# Reading a minibinder's interface with an ACB domain-containing protein

The starting design is a 67-residue helical minibinder set against an ACB domain-containing protein from Ciliophora.

Target sequence: MTIEEKFNKALNFIKEPPKGHPPVELTNQQKLTFYALFQQAKQGQCKGSQPSRLKIIERAKYDAWKALGNLSKEDSMNKYITELTKIAPNWDLPQPKL

Starting binder: QSINERMRPIIRRLLKRYYPDASDEEIDEFIELEPEFLAMGLILGGEDNFFEKVFEYGLELPGSWLQ

Modelled complex:
């Protein structure tokens, strides 16, 4: 399985956990981490200027993405997978047939 | 959900603590731009968990940002 294939599987797991898997509950910091790694993996380095401090959601998302610096797209995919595995160790296992 | 008369002074105080250098005009502008997030932050978190709940309500659900 290529890194891209495994990364796409991880994205799908986060988006729609399989039936029977407990919901993946994320803290706010974890949501920002997965968002940033997703953006870096798809688009590379964060571009544009920092939003106003008063736009606290938009600024937090920008700051999390910007903080990844020049992390490569491939390394961003690997880190996304690593962080998901910490939270849901069995996320990549086959689902039982019913 | 909107900010009512009783919530506004509480939200203003909490925002001033987080943004101590912000002018009253900046705080009022923020309240007018993001009233739903701020109202839900106070309703769900009270004063003690206000900002945690603002972020929890305002950050997108897992996966929604994938498309």

The binder's fourth helix lies against the target's helices, placing Phe55 on target Asn28, Ile56, Ile57 and Ala60, with binder Leu59 alongside. Binder Tyr19, Glu26 and Phe30 gather around the target loop that runs from Arg53 to Lys55, while binder Phe37 meets target Ile57. The binder's tail reaches target Lys15 and Phe34.

All structures and binding outcomes here are a model's predictions, not measurements. Each step edits the best design so far and is compared with it.

## 1. W65Y

Trp65, in the binder's tail, rests on target Phe34. It would seem that W65Y leaves predicted affinity about where it was, and the edit is not kept. Tyrosine only grazes target Phe34 and Tyr35, suggesting that the original contact contributes little.

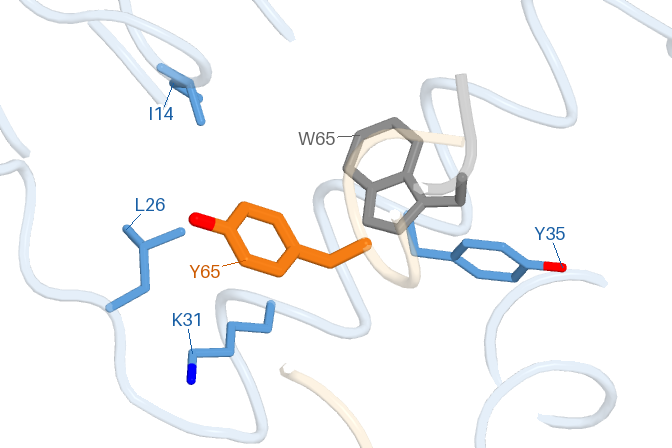
W65Y near target Ile14, Leu26, Lys31 and Tyr35, with the old binder laid onto the new pose, the old side chain gray, the new one orange and target residues blue. These views use one predicted model apiece and draw its polar contacts as dashes; the text counts only contacts that most of the models share.

## 2. L59V

Leu59, on the binder's fourth helix, sits among target Asn28, Lys31, Leu32 and Lys61. Per the model, L59V probably impairs recognition of the target severely, so leucine stays. The variant cannot be placed reliably. Valine is shorter and less suited to helices, so it may fail to reach target Leu32 and the lysines' hydrocarbon stems.

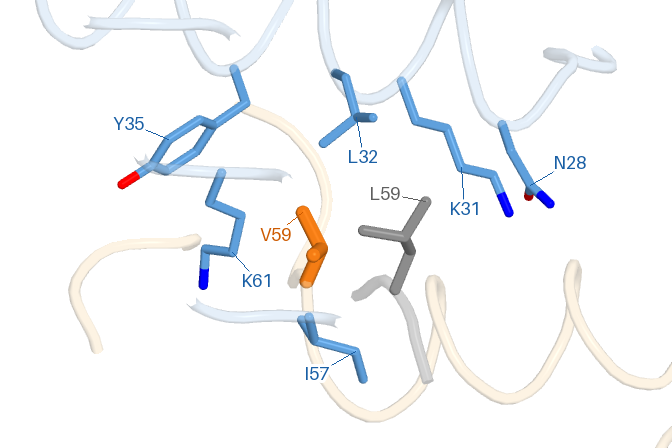
L59V among target Asn28, Lys31, Leu32 and Lys61.

## 3. Y19V + F30Y

Binder loop residue Tyr19 hydrogen-bonds to the backbone of target Arg53 and touches Arg53, Leu54 and Ile56. Phe30, on the binder's second helix, shares the last two. With Y19V + F30Y, the design is predicted to bind about as tightly as the best design so far, and neither edit is kept.

Val19 still touches target Arg53 and Leu54, Tyr30 hydrogen-bonds to the Leu54 backbone, and binder Tyr18 and Phe51 take over contact with target Ile56. Binder Glu26 loses its salt bridge to target Arg53. Gains and losses may cancel.

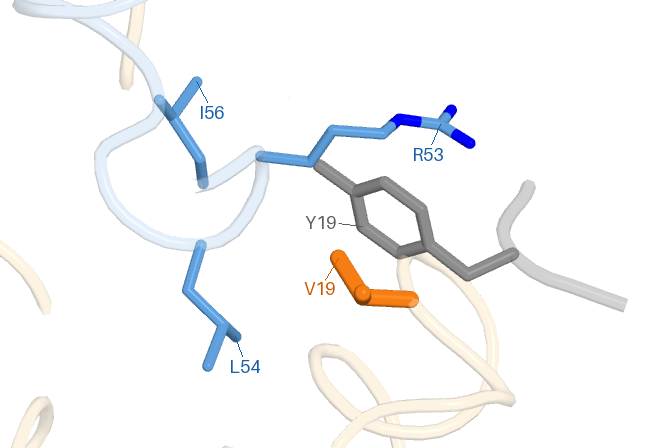
Y19V beside target Arg53, Leu54 and Ile56.

## 4. E60I

Glu60, on the binder's fourth helix, only brushes target Lys31 and Lys61. E60I is expected to make the binder less potent at binding the target, and is dropped. No dependable pose emerges, but an acid near two lysines could supply attraction even without close contact.

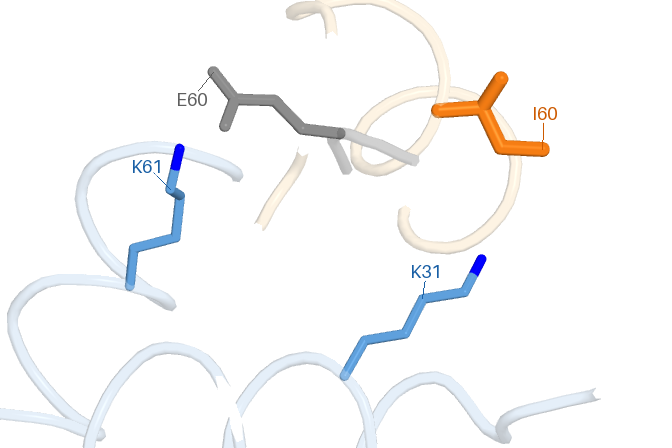
E60I beside target Lys31 and Lys61.

## 5. L66F

Leu66, in the binder's tail, leans on target Lys15. For the L66F variant, computed affinity holds roughly steady, and leucine is retained. The ring makes only glancing contact with target Lys15 and Tyr80, as might be expected at a loosely held edge.

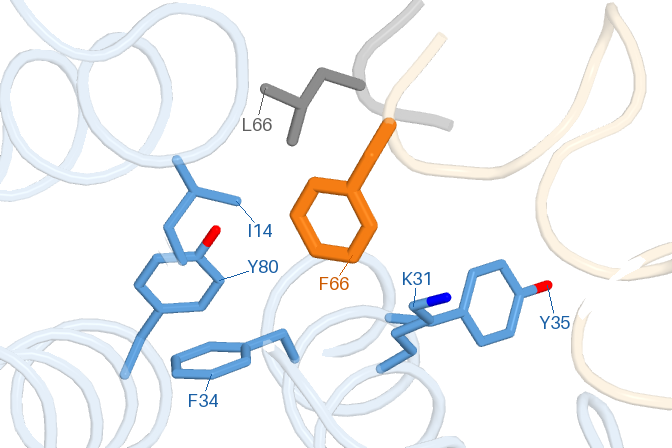
L66F near target Ile14, Phe34, Tyr35 and Tyr80, with the old binder laid onto the new pose.

## 6. L59A + P62K

Binder Leu59 contacts target Asn28, Lys31, Leu32 and Lys61, while Pro62, in the binder loop that follows, skims target Ile14. It would seem that L59A + P62K leaves predicted affinity far lower, and both edits are discarded. The model settles on no clear pose. Shortening Leu59 is a plausible cause given step 2, but the proline's replacement could also contribute.

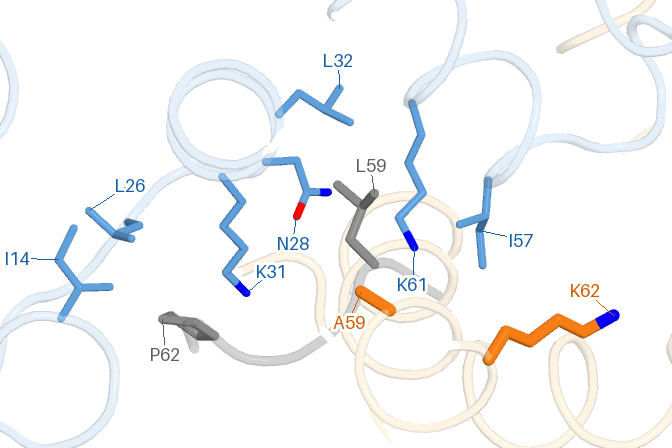
L59A + P62K with target Ile14, Asn28, Lys31, Leu32 and Lys61.

## 7. E26K

Glu26, on the binder's second helix, forms a salt bridge with target Arg53. Per the model, E26K probably impairs recognition greatly, so glutamate stays. There is no trustworthy structure to inspect, but reversing the charge likely turns attraction to the arginine into repulsion.

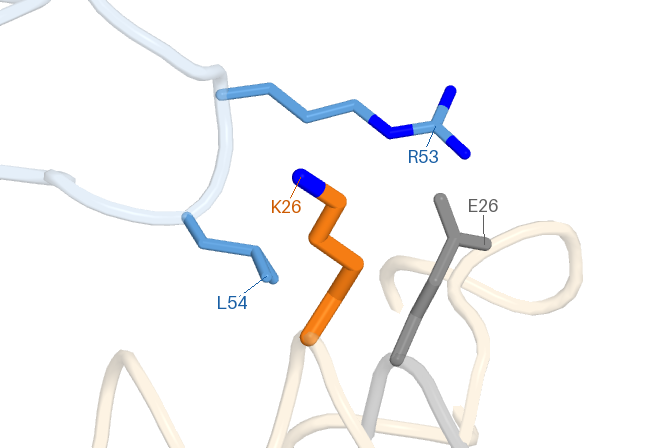
E26K beside target Arg53 and Leu54.

## 8. E60W

This edit puts a large aromatic ring in place of binder Glu60, at the fringe of target Lys31 and Lys61. The E60W design is modelled as a looser binder than the best design so far and is set aside. Its placement is uncertain. Isoleucine and tryptophan differ in shape yet both cost predicted affinity, which points to the missing charge.

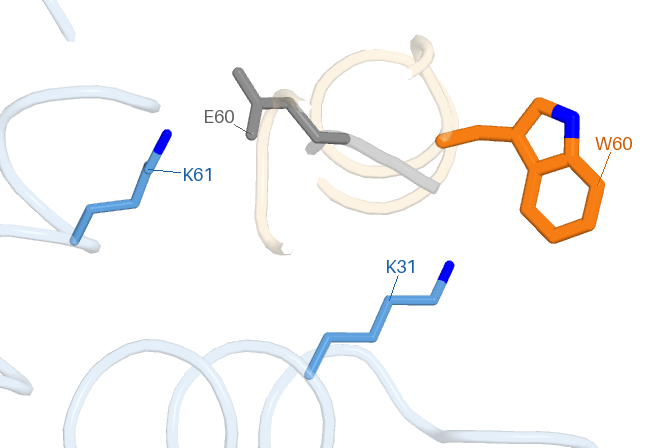
E60W beside target Lys31 and Lys61.

## 9. E34N

Binder Glu34 lies in the loop after the second helix and has no consistent contact with the target. E34N is predicted to make the binder far more potent at binding, and the variant becomes the best design so far.

Asn34 hydrogen-bonds to the backbone of target Leu54 and rests against target Ile56. Elsewhere, binder Ser64 gains a backbone hydrogen bond to target Lys61, while binder Tyr19 loses its bond to target Arg53 and its contact with Ile56. Asparagine's amide can donate a hydrogen bond to a backbone carbonyl, which a charged glutamate cannot, and this probably underlies the gain.

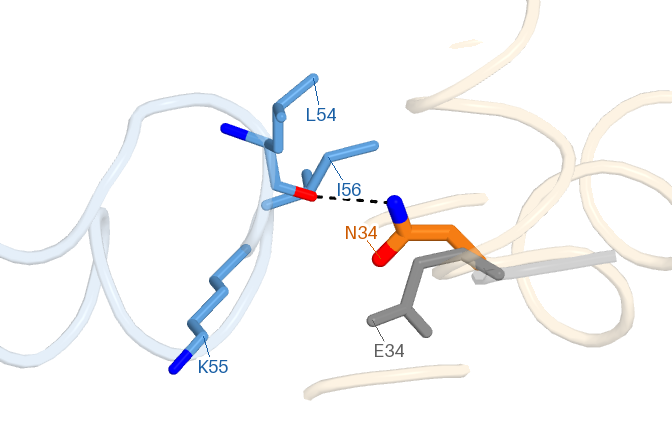
E34N beside target Leu54, Lys55 and Ile56.

## 10. L33Y

Leu33, at the end of the binder's second helix, touches target Leu54. For the L33Y variant, predicted affinity improves, and the edit is carried forward with E34N. Tyr33 spans target Leu54 and Lys55, and binder Asn34 adds a hydrogen bond to the target Ile56 backbone, though binder Ser64 loses its bond. The ring may help seat the target loop against the asparagine.

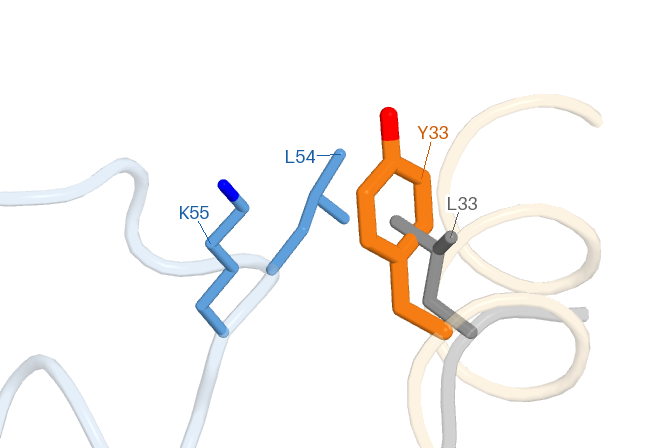
L33Y beside target Leu54 and Lys55.

## 11. E26D + L59F

Binder Glu26 pairs with target Arg53, and binder Leu59 nestles among target Asn28, Lys31, Leu32 and Lys61. It would seem that E26D + L59F leaves computed affinity much lower, and the pair is dropped. No reliable pose is found. Aspartate may fall short of the arginine, or phenylalanine may crowd its site, but this step cannot separate the two.

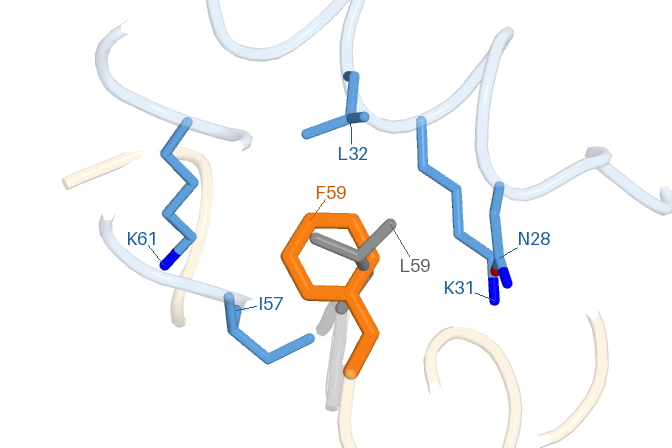
L59F among target Asn28, Lys31, Leu32 and Lys61.

## 12. E56A

Glu56, on the binder's fourth helix, hydrogen-bonds through its backbone to target Asn28. Per the model, E56A probably leaves recognition intact, and the best design so far is unchanged. Alanine makes the same backbone bond, which likely explains the tolerance. Binder Glu52 gains a hydrogen bond to target Asn28, while binder Tyr33 slips off target Lys55.

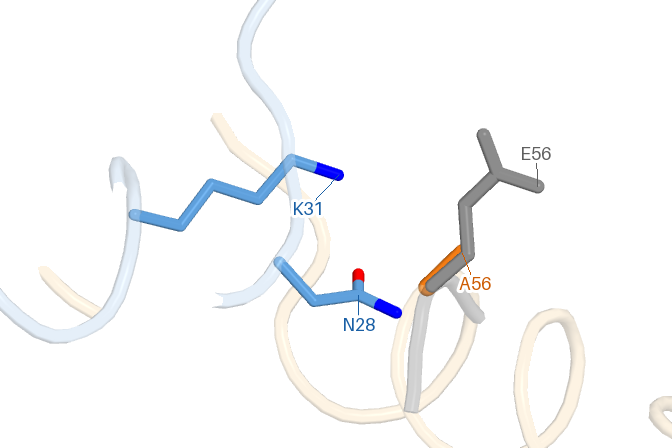
E56A beside target Asn28 and Lys31.

## 13. Y19I

Binder Tyr19 now lies against target Arg53. With Y19I, the design is predicted to bind more loosely than the best design so far, so tyrosine stays.

Isoleucine hardly reaches the arginine. Binder Asn34 also loses its bond to target Ile56, and binder Leu59 its contact with target Lys61, although the tail gains contacts. Poorer packing may be responsible. Valine was tolerated here in step 3, but it kept contact with target Arg53, came with F30Y and sat in a different background.

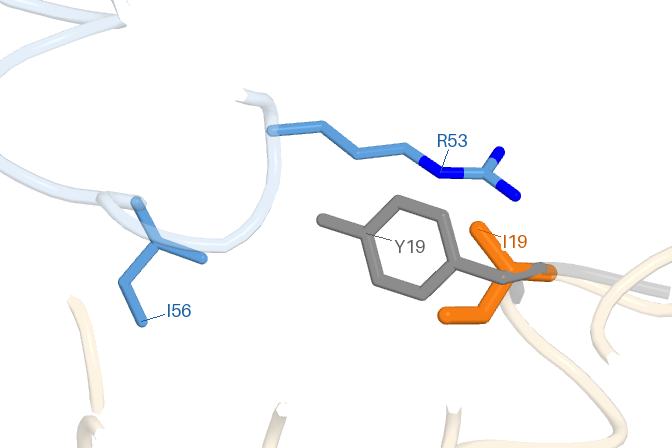
Y19I beside target Arg53 and Ile56.

## 14. F30K

Binder Phe30 now covers target Arg53, Leu54 and Ile56. F30K is expected to make the binder far less potent at binding, and is not kept. Lysine hydrogen-bonds to the target Arg53 backbone and touches Leu54, but that arginine loses its salt bridge with binder Asp21 and its contact with binder Tyr19. The new bond probably cannot repay the loss of nonpolar surface and the arrival of a like charge.

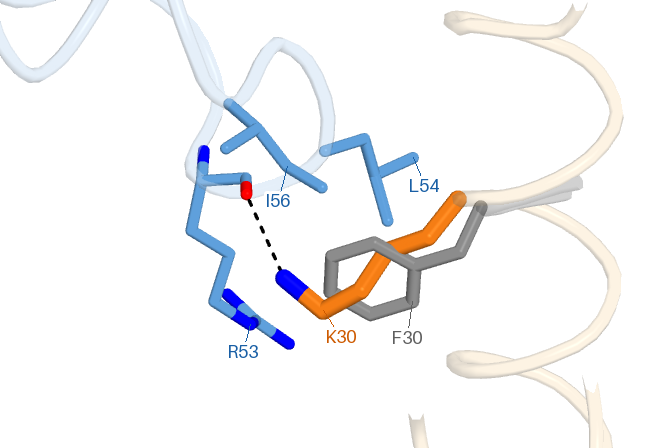
F30K beside target Arg53, Leu54 and Ile56.

## 15. F30W

This edit enlarges the ring that binder Phe30 lays on target Arg53, Leu54 and Ile56. For the F30W variant, modelled affinity declines sharply, and the edit is discarded. Tryptophan touches the same residues, so its own contacts do not explain the drop. Its bulk may disturb binder neighbours, since Tyr33 leaves target Lys55 and Asn34 loses its bond to target Ile56.

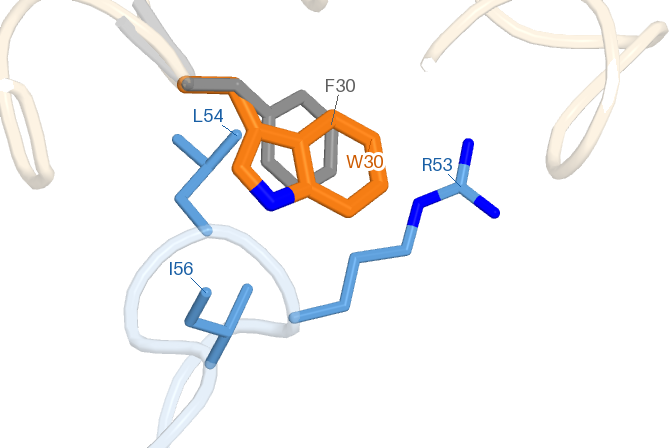
F30W beside target Arg53, Leu54 and Ile56.

## 16. N34F

Binder Asn34 hydrogen-bonds to the backbone of target Leu54 and Ile56 and lies against the latter. It would seem that N34F leaves predicted affinity far lower, so asparagine stays. Phenylalanine rests on target Lys55 and makes neither bond, and new contacts from binder Tyr19 and the tail do not compensate. Together with step 9, this suggests that the position needs a polar group matched to the target backbone.

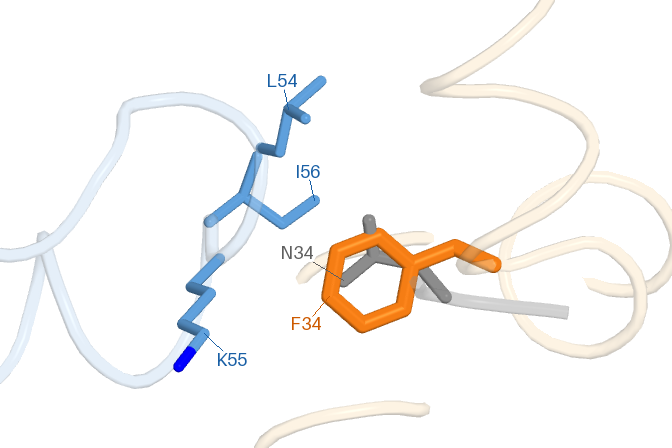
N34F beside target Leu54, Lys55 and Ile56.

## 17. F30M + E60D

Binder Phe30 contacts target Arg53, Leu54 and Ile56, while binder Glu60 just grazes target Lys31. Per the model, F30M + E60D probably enhances recognition, and both edits join the best design so far.

Met30 keeps contact with target Arg53 and Leu54, and Asp60 forms a salt bridge with target Lys31. In the binder's tail, Gly63 and Ser64 gain hydrogen bonds to target Lys61, and Trp65 meets target Ile14. Flexible methionine may adapt to the loop, and the shorter acid may place its charge better, but neither edit can be credited alone.

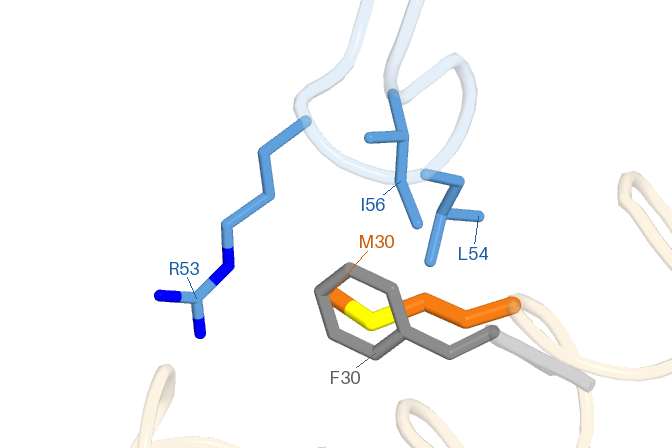
F30M beside target Arg53, Leu54 and Ile56.

## 18. F37I

Phe37, on the binder's third helix, sits against target Ile57. The F37I design is computed to bind about as tightly as the best design so far and is not adopted. Isoleucine keeps the contact, so nonpolar surface seems sufficient here, with or without a ring.

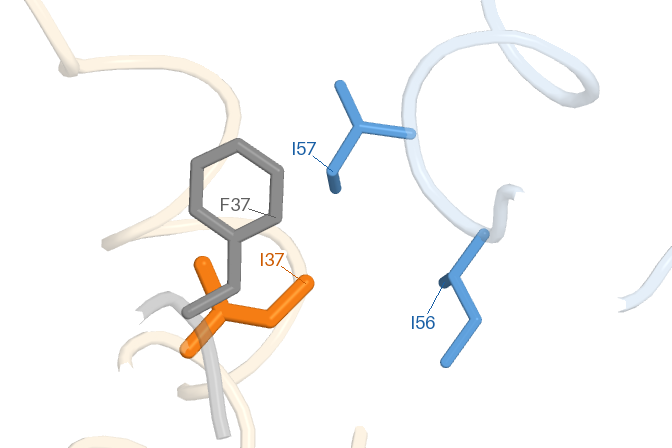
F37I beside target Ile56 and Ile57.

## 19. Y33L

Binder Tyr33 now rests on target Lys55, and Y33L restores the starting residue. The edit may leave the binder about equally potent in predicted binding, so tyrosine is retained. Leucine touches target Leu54 instead. Tyrosine's advantage in step 10 may therefore depend on its surroundings, which have since changed.

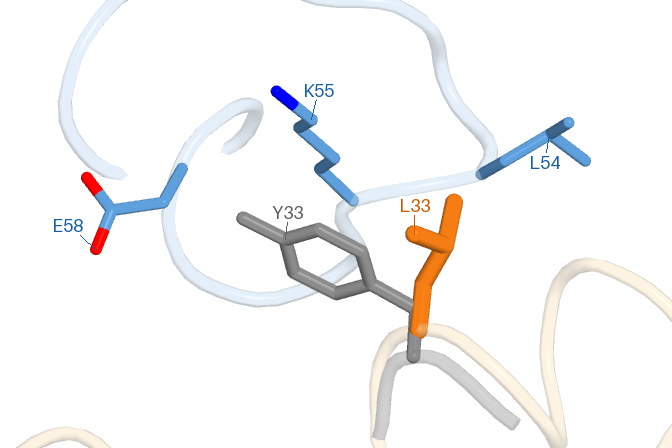
Y33L beside target Leu54, Lys55 and Glu58.

## The resulting design and what the target wants

The best design overall carries F30M + L33Y + E34N + E60D and is predicted to bind far better than the start, with a confidently modelled interface.

Final binder: QSINERMRPIIRRLLKRYYPDASDEEIDEMIEYNPEFLAMGLILGGEDNFFEKVFEYGLDLPGSWLQ

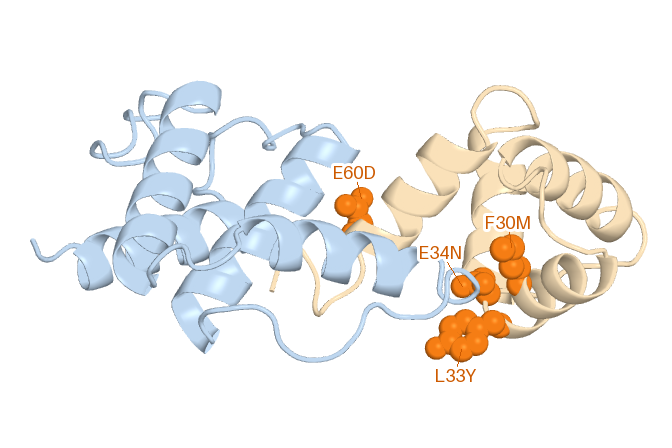
The whole final complex, with the target pale blue, the binder pale orange and side chains that differ from the start shown as orange spheres.

Along the target's Arg53 to Ile56 stretch, the predictions favor asparagine at binder position 34 to bond with the backbone, the clearest gain from a single edit. They also favor glutamate at 26 facing the arginine, and tyrosine over isoleucine at 19. Position 30 suits a moderately sized nonpolar side chain, either phenylalanine or methionine, the latter tested only alongside Asp60.

Against the target's helices, they favor leucine at binder position 59 and an acid at 60 near target Lys31. Binder Phe55 keeps its broad contact in the final design, though it is never varied. Binder positions 33, 37, 56, 65 and 66 are more forgiving of the substitutions tried.

The predictions argue against positive charge at binder positions 26 and 30, tryptophan at 30, phenylalanine or glutamate at 34, a shorter side chain at 59, and nonpolar replacements for the acid at 60.